Mutating a minibinder against an S-protein homolog from Solanoideae

The target is an S-protein homolog from Solanoideae, possibly a single domain of it: MFALDLALVKSFEMHIVDALPNGASPLTIRCLDKDHDLGTQRINVSEEYKFTSPGGTLYTCYFYWNGNHKIFNVNDEQVGGCDSECYWKVQEDGFYFARRKDDRFGKLYPWN

The starting design is an 81-residue minibinder: QKKKKKKLKEEIFKEFAEAMKGQLSPEEMELFEEVLAEVAAEFDDDEDGDDVDFEEAMDLPGKIFKEFRKRLKRRRRRKAQ

The binder rests helices 1 and 3 across the target's strands and neighboring loops. From helix 1, L8, I12, F16 and A19 cover target H69, I71, L32 and T60, while Q23 hydrogen-bonds to T60 and the backbones of K34 and L58. From helix 3, F54 meets target Y64, M58 and P61 meet Y62, and F65 lies along L32 and the loop from D33 to D37. Binder E28 and E55 form salt bridges with target K34 and R42, respectively.

None of these binders has been made or assayed, and all structures and binding effects are computed. Each step mutates the running best and is compared with it.

Step 1. E11N leaves predicted affinity about the same. Binder E11, in helix 1, hydrogen-bonds to target H69, whereas the shorter asparagine finds no lasting partner. That bond appears to contribute little, and the starting design remains the running best.

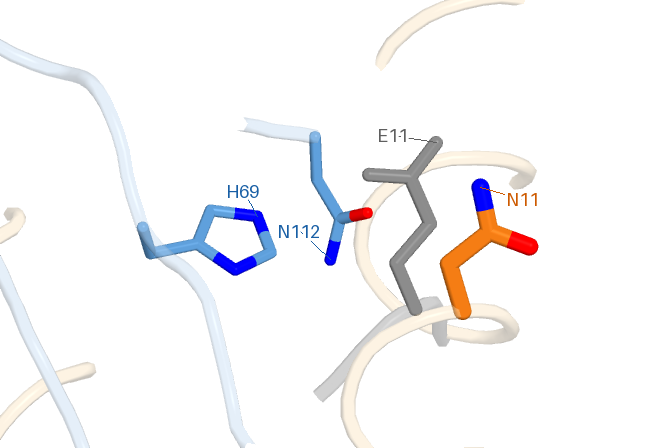
E11N near target H69 and N112, with the old side chain in gray, the new one in orange and target residues in blue. Only one of the repeated predictions is pictured each time, with dashes for its possible hydrogen bonds; the discussion ignores those that don't recur across predictions.

Step 2. G62Y makes no appreciable difference to predicted binding. The helix 3 glycine only grazes target R30, while tyrosine lies against R30 and D37. Elsewhere, binder L24 loses touch with target K34. There is room for a ring at this charged patch, but no evident reward, and the mutation is dropped.

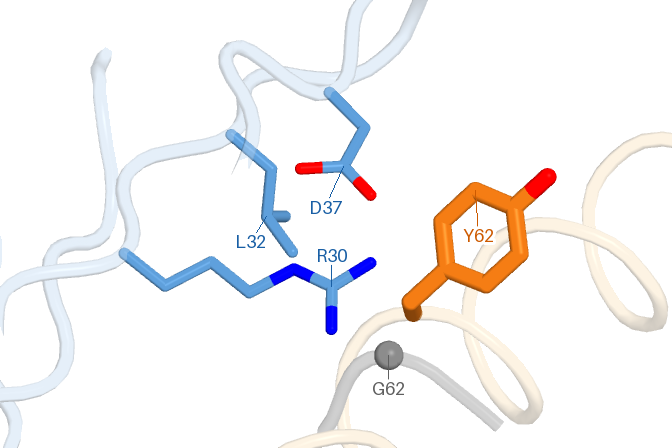
G62Y with target R30, L32 and D37.

Step 3. M58A is predicted to boost binding. Alanine keeps this helix 3 position's contact with target Y62 and adds T28. On helix 1, binder E15 gains contact with target K70 and a hydrogen bond to the I71 backbone. A smaller side chain that reaches more of the target suggests that methionine holds the helix away from the strands. M58A enters the running best.

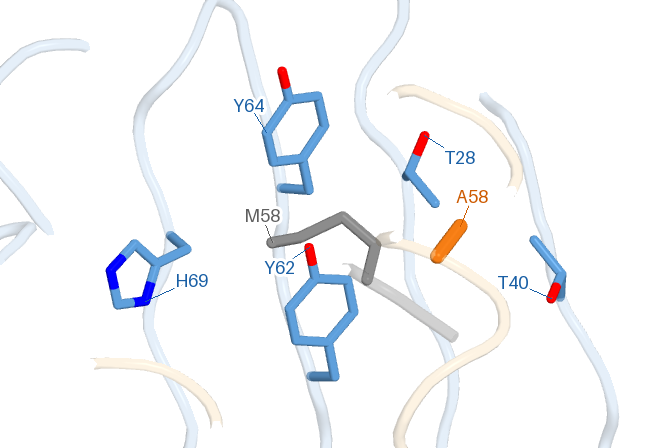
M58A with target T28, T40, Y62, Y64 and H69.

Step 4. With E28Y, predicted affinity falls. The helix 2 glutamate pairs with target K34, but the uncharged tyrosine makes no persistent contact. Binder E15 also loses its salt bridge to target K70 and its bond to the I71 backbone. The cost could arise at either site, and E28 stays.

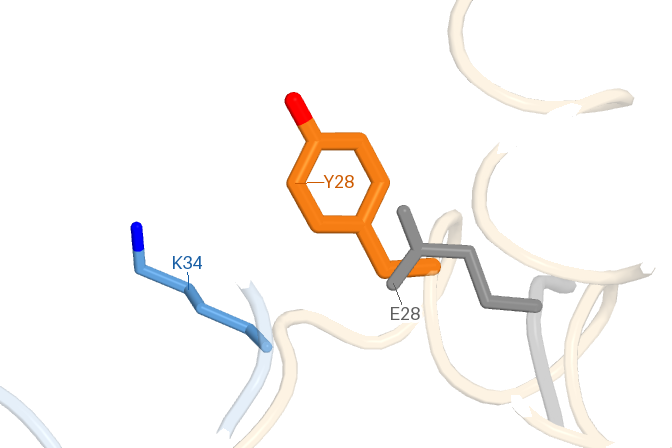
E28Y with target K34.

Step 5. E11Q is predicted to bind about as well as the running best. Glutamine has the length of glutamate without its charge, and it only brushes target H69 and N112 in place of the hydrogen bond to H69. Binder E15 slips off target K70. As in step 1, the acid seems dispensable, but the mutation is not kept.

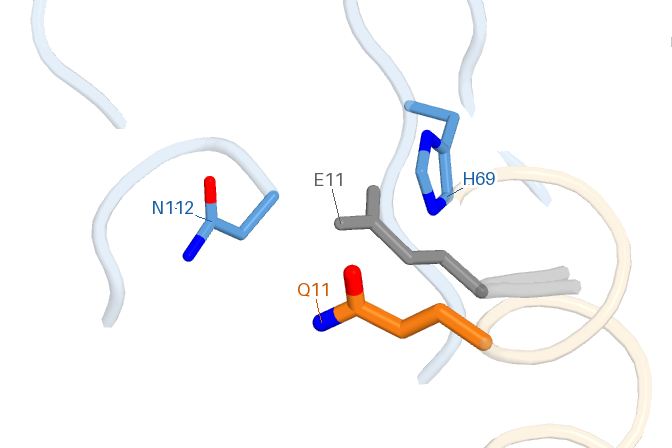
E11Q with target H69 and N112.

Step 6. F54Y has little effect on predicted affinity and is set aside. Either ring on helix 3 sits against target Y64, so the hydroxyl seems to add nothing. Binder R69 gains a hydrogen bond to the target K34 backbone, while the E28 salt bridge to K34 disappears. Losing that bridge may therefore not fully explain step 4.

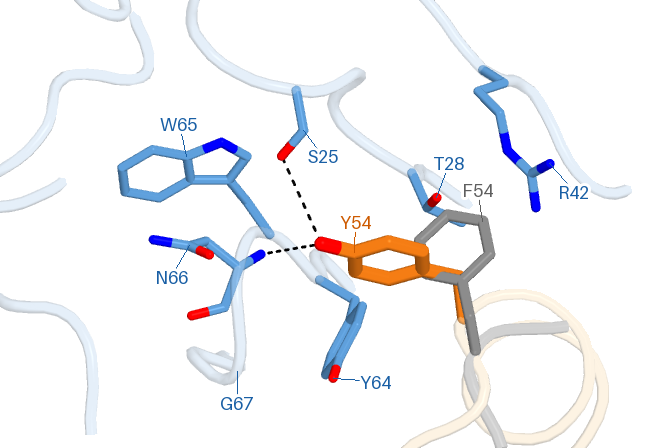
F54Y with target S25, T28, R42, Y64, W65, N66 and G67.

Step 7. I12H+R69K leaves the predicted stability of the complex essentially unchanged. In helix 1, histidine keeps the isoleucine's contact with target Y62 and exchanges H69 for I71. In helix 3, lysine hydrogen-bonds to the target K34 backbone, where arginine only skims K34 and D35. Binder A19 gains target T60, and the E28 salt bridge again goes. Gains and losses may cancel, and neither mutation is retained.

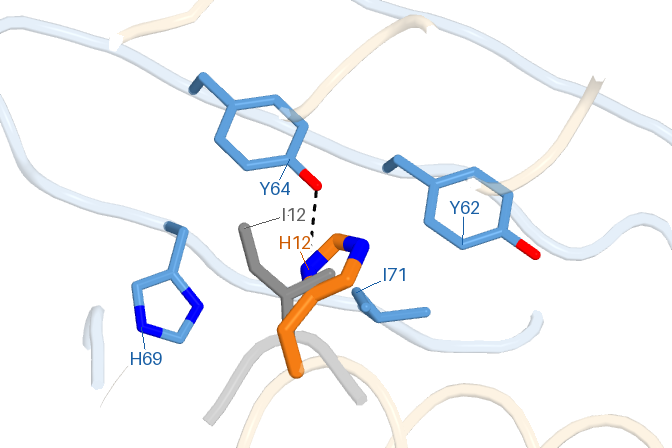
I12H with target Y62, Y64, H69 and I71.

Step 8. With P61M, predicted affinity rises sharply. Both residues touch target Y62, and the main gains lie elsewhere: binder A19 settles against target T60, M20 meets L32, and the F54 backbone hydrogen-bonds to Y62. Binder I12 loses Y62, and E15 loses its salt bridge to K70. Proline lacks the backbone NH needed for regular helical hydrogen bonding, so replacing it with a flexible, nonpolar side chain may let helix 3, and with it helix 1, seat better. P61M is carried forward.

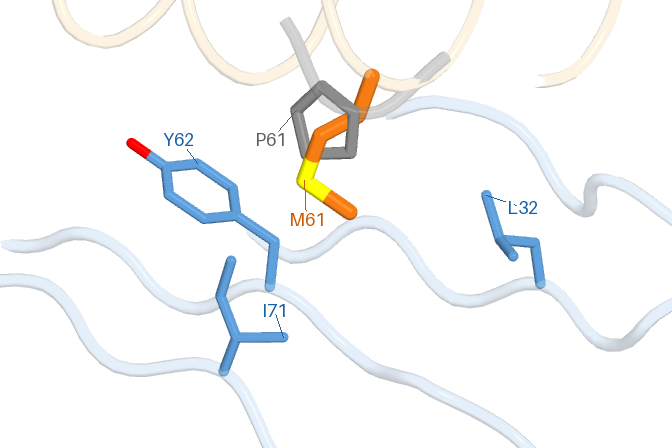
P61M with target L32, Y62 and I71.

Step 9. F16L is predicted to destabilize the complex. The helix 1 phenylalanine covers target L32 and T60, while leucine contacts I71 instead. Binder A19 and M20 lose their contacts with T60 and L32, and Q23 loses its bond to the K34 backbone. New hydrogen bonds from binder E15 and R69 do not compensate. The ring probably fills space that leucine cannot, so F16 stays.

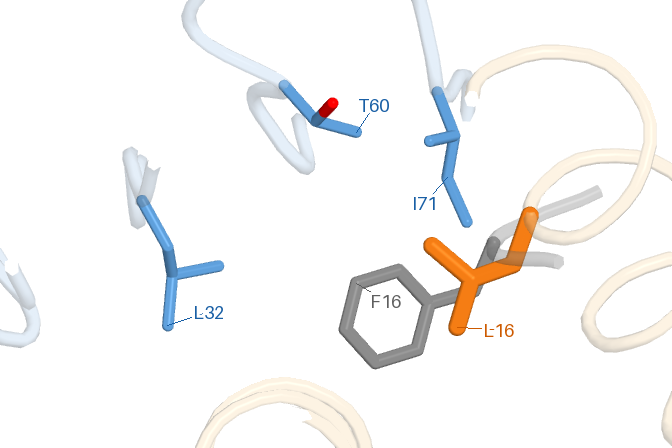
F16L with target L32, T60 and I71.

Step 10. M20V is predicted to diminish binding. Methionine extends from helix 1 to target L32 and T60, whereas valine hardly reaches T60. Binder A19, A57 and F65 each give up some contact, although E15, F54 and R69 gain some. Valine is short and less suited to a helix, and either trait could account for the loss. M20 is retained.

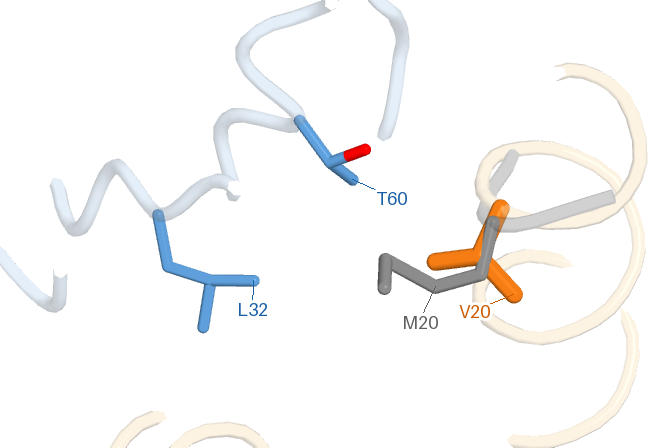
M20V with target L32 and T60.

Step 11. F16Y holds predicted affinity level. Tyrosine covers target L32 and T60 just as phenylalanine does. Alongside step 9, this suggests that the aromatic ring matters and a hydroxyl is merely tolerated. The running best is unchanged.

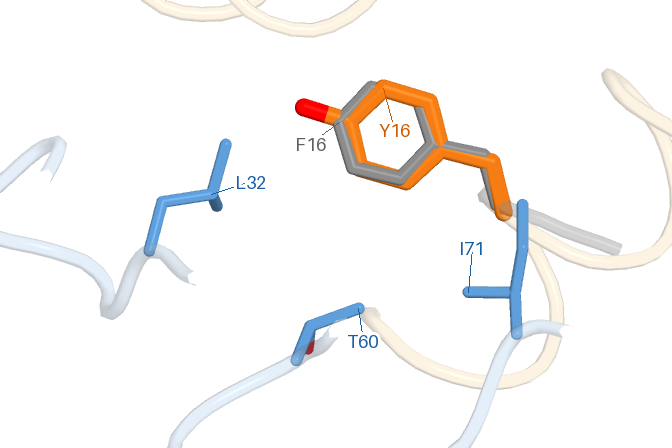
F16Y with target L32, T60 and I71.

Step 12. A19L+F54L is predicted to stabilize the complex. In helix 1, leucine keeps target T60 and spreads onto I71, F72 and N73, though the backbone bond to N73 is lost. In helix 3, L54 preserves the backbone bond to Y62 and the contacts with Y64 and H69, giving up G67. Binder I12, F16 and E55 gain target Y62, I71 and T28, respectively, while E15 loses K70 and its bonds to I71 and N112. Broader nonpolar coverage plausibly outweighs the lost polar bonds, but neither mutation can be credited alone. Both join the running best.

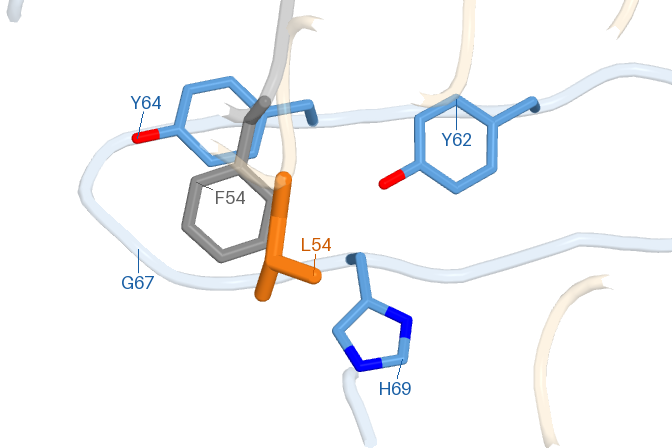
F54L with target Y62, Y64, G67 and H69.

Step 13. G22K+F65I is neutral for predicted binding. In helix 1, lysine reaches target L58 and forms a salt bridge with D76, where glycine has no regular partner. In helix 3, isoleucine retains only L32 and D37 from the stretch that phenylalanine covers. Binder M20 shifts from target L32 to K34, L24 also meets K34, and the L19 backbone bonds to N73. The effects could offset each other or both be small, and the pair is dropped.

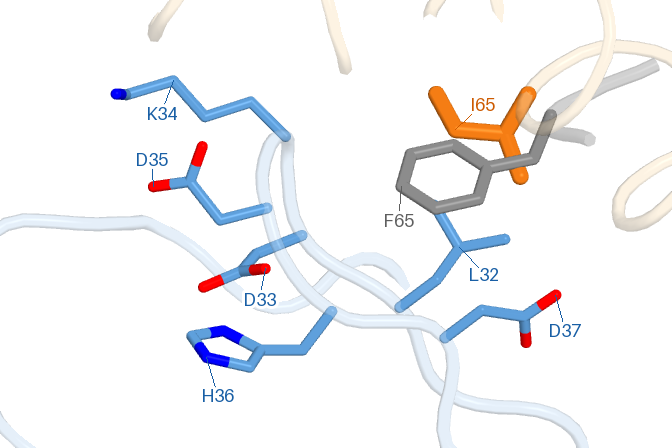
F65I with target L32, D33, K34, D35, H36 and D37.

Step 14. Predicted affinity hardly moves with I12F+F13M. In helix 1, F12 keeps target Y62 but loses H69, and position 13 stays off the target with either side chain. Binder M61 trades target I71 for R30 and T60, and E55 leaves T28. The interface seems to accommodate the ring without benefiting, so neither mutation is kept.

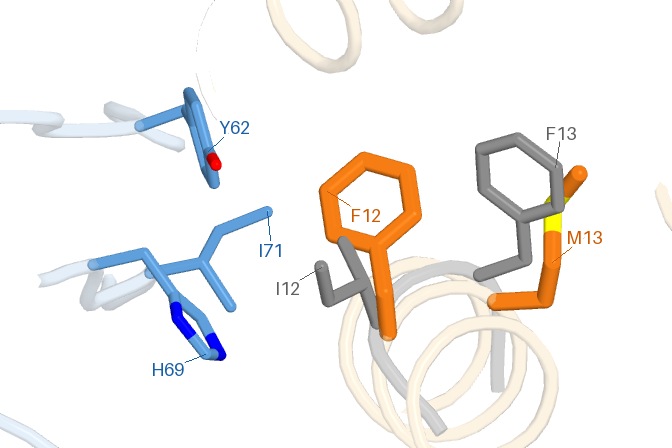
I12F+F13M with target Y62, H69 and I71.

Step 15. K2N+G22K is predicted to bind much like the running best. Position 2, at the start of helix 1, engages the target as neither lysine nor asparagine. K22 again reaches target L58 and D76, and the binder L19 backbone bonds to N73. These additions bring no net gain, and the pair is set aside.

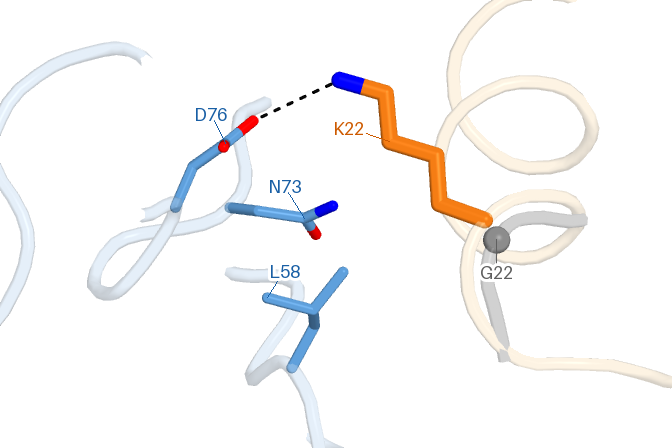
G22K with target L58, N73 and D76.

Step 16. G22K alone leaves predicted binding unaltered and is not adopted. The lysine still contacts target L58 and pairs with D76. Immobilizing and partly desolvating a flexible, charged side chain may cost as much as the salt bridge returns. This also suggests that F65I in step 13 is tolerated, with no large penalty being masked.

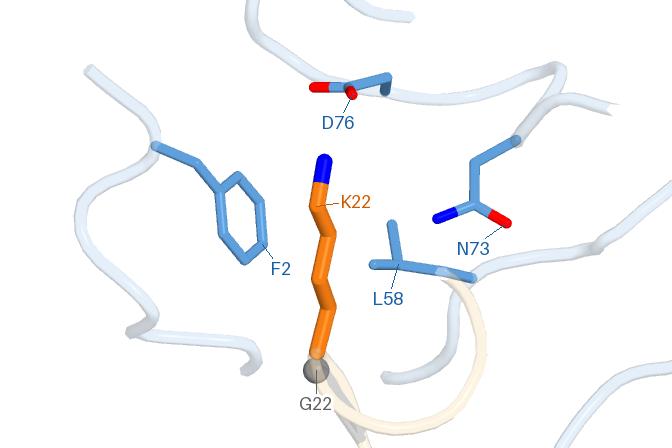
G22K with target F2, L58, N73 and D76.

Step 17. E55L produces no real shift in predicted affinity. Leucine keeps this helix 3 position against target T28 and Y64 but cannot make the glutamate's hydrogen bond to T28 or salt bridge to R42. Nonpolar contact seems to serve equally well here, and E55 remains.

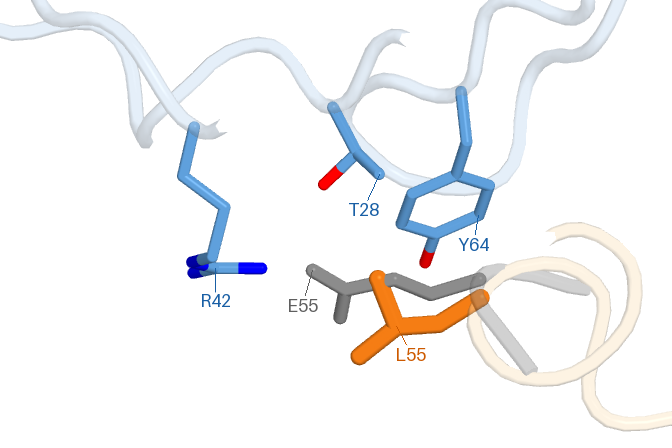
E55L with target T28, R42 and Y64.

Step 18. K7I+G22K neither raises nor lowers predicted affinity appreciably. Position 7 in helix 1 has no stable target partner before or after. K22 touches target L58, this time without the D76 salt bridge, and binder E55 loses its close fit against T28. A similar outcome with or without the bridge supports a minor role for it. The running best stands.

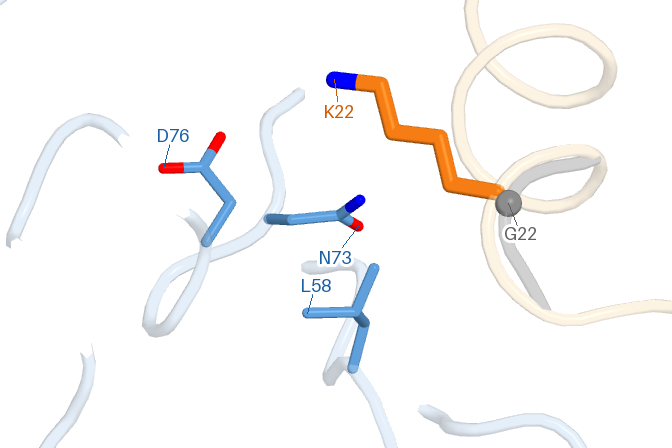
G22K with target L58, N73 and D76.

Step 19. G22L+Q23M is predicted to bind worse. In helix 1, L22 adds contact with target L58. M23 touches D33, K34 and L58 as glutamine does, but cannot supply its hydrogen bonds to the K34 and L58 backbones. Binder E55 also eases away from target T28. Leaving those backbone groups without their partner is a plausible cause, although an effect of G22L cannot be excluded. Both mutations are discarded.

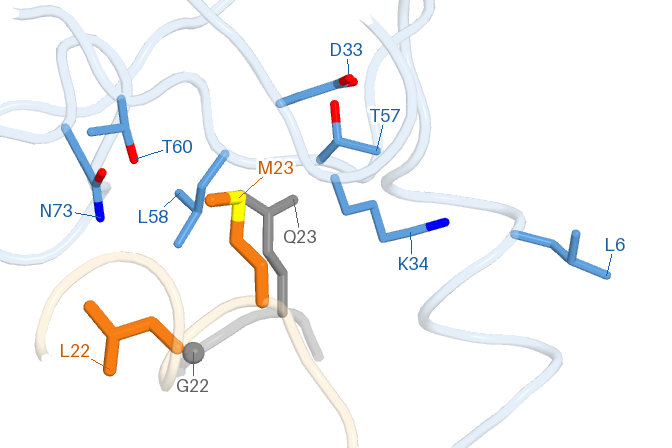
G22L+Q23M with target L6, D33, K34, T57, L58, T60 and N73.

The best design overall comes from step 12 and carries A19L+F54L+M58A+P61M. It has a confidently modelled interface and is predicted to bind far better than the starting design.

Its sequence is: QKKKKKKLKEEIFKEFAELMKGQLSPEEMELFEEVLAEVAAEFDDDEDGDDVDLEEAADLMGKIFKEFRKRLKRRRRRKAQ

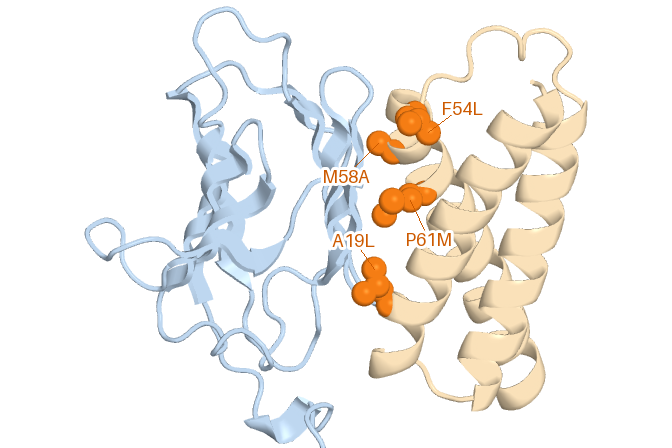
The whole final complex, with the target in pale blue, the binder in pale orange and the side chains that differ from the start as orange spheres.

For this target, the predictions favor close, largely nonpolar coverage of the strand surface around L32, T60, Y62 and I71. On binder helix 3, they favor methionine over proline at 61, the largest gain seen, and a small residue at 58, facing target R30 and Y62. On helix 1, they favor an aromatic ring at 16 and the long methionine at 20, both reaching target L32. Leucines at 19 and 54 are favored as a pair, the first over target T60 and I71 to N73, the second against Y64 and H69.

At the target's loops, the predictions support keeping binder Q23, whose amide bonds to the K34 and L58 backbones, though that evidence comes from a double mutation. Binder F65 covers target L32 to D37, but isoleucine appears acceptable there, and position 12 likewise seems to allow several side chains. Adding a salt bridge at binder 22, or removing the polar bonds at 11 or 55, makes little predicted difference. The choices to avoid, by these predictions, are proline at 61, methionine at 58, leucine at 16, valine at 20, tyrosine at 28 and the combination G22L+Q23M.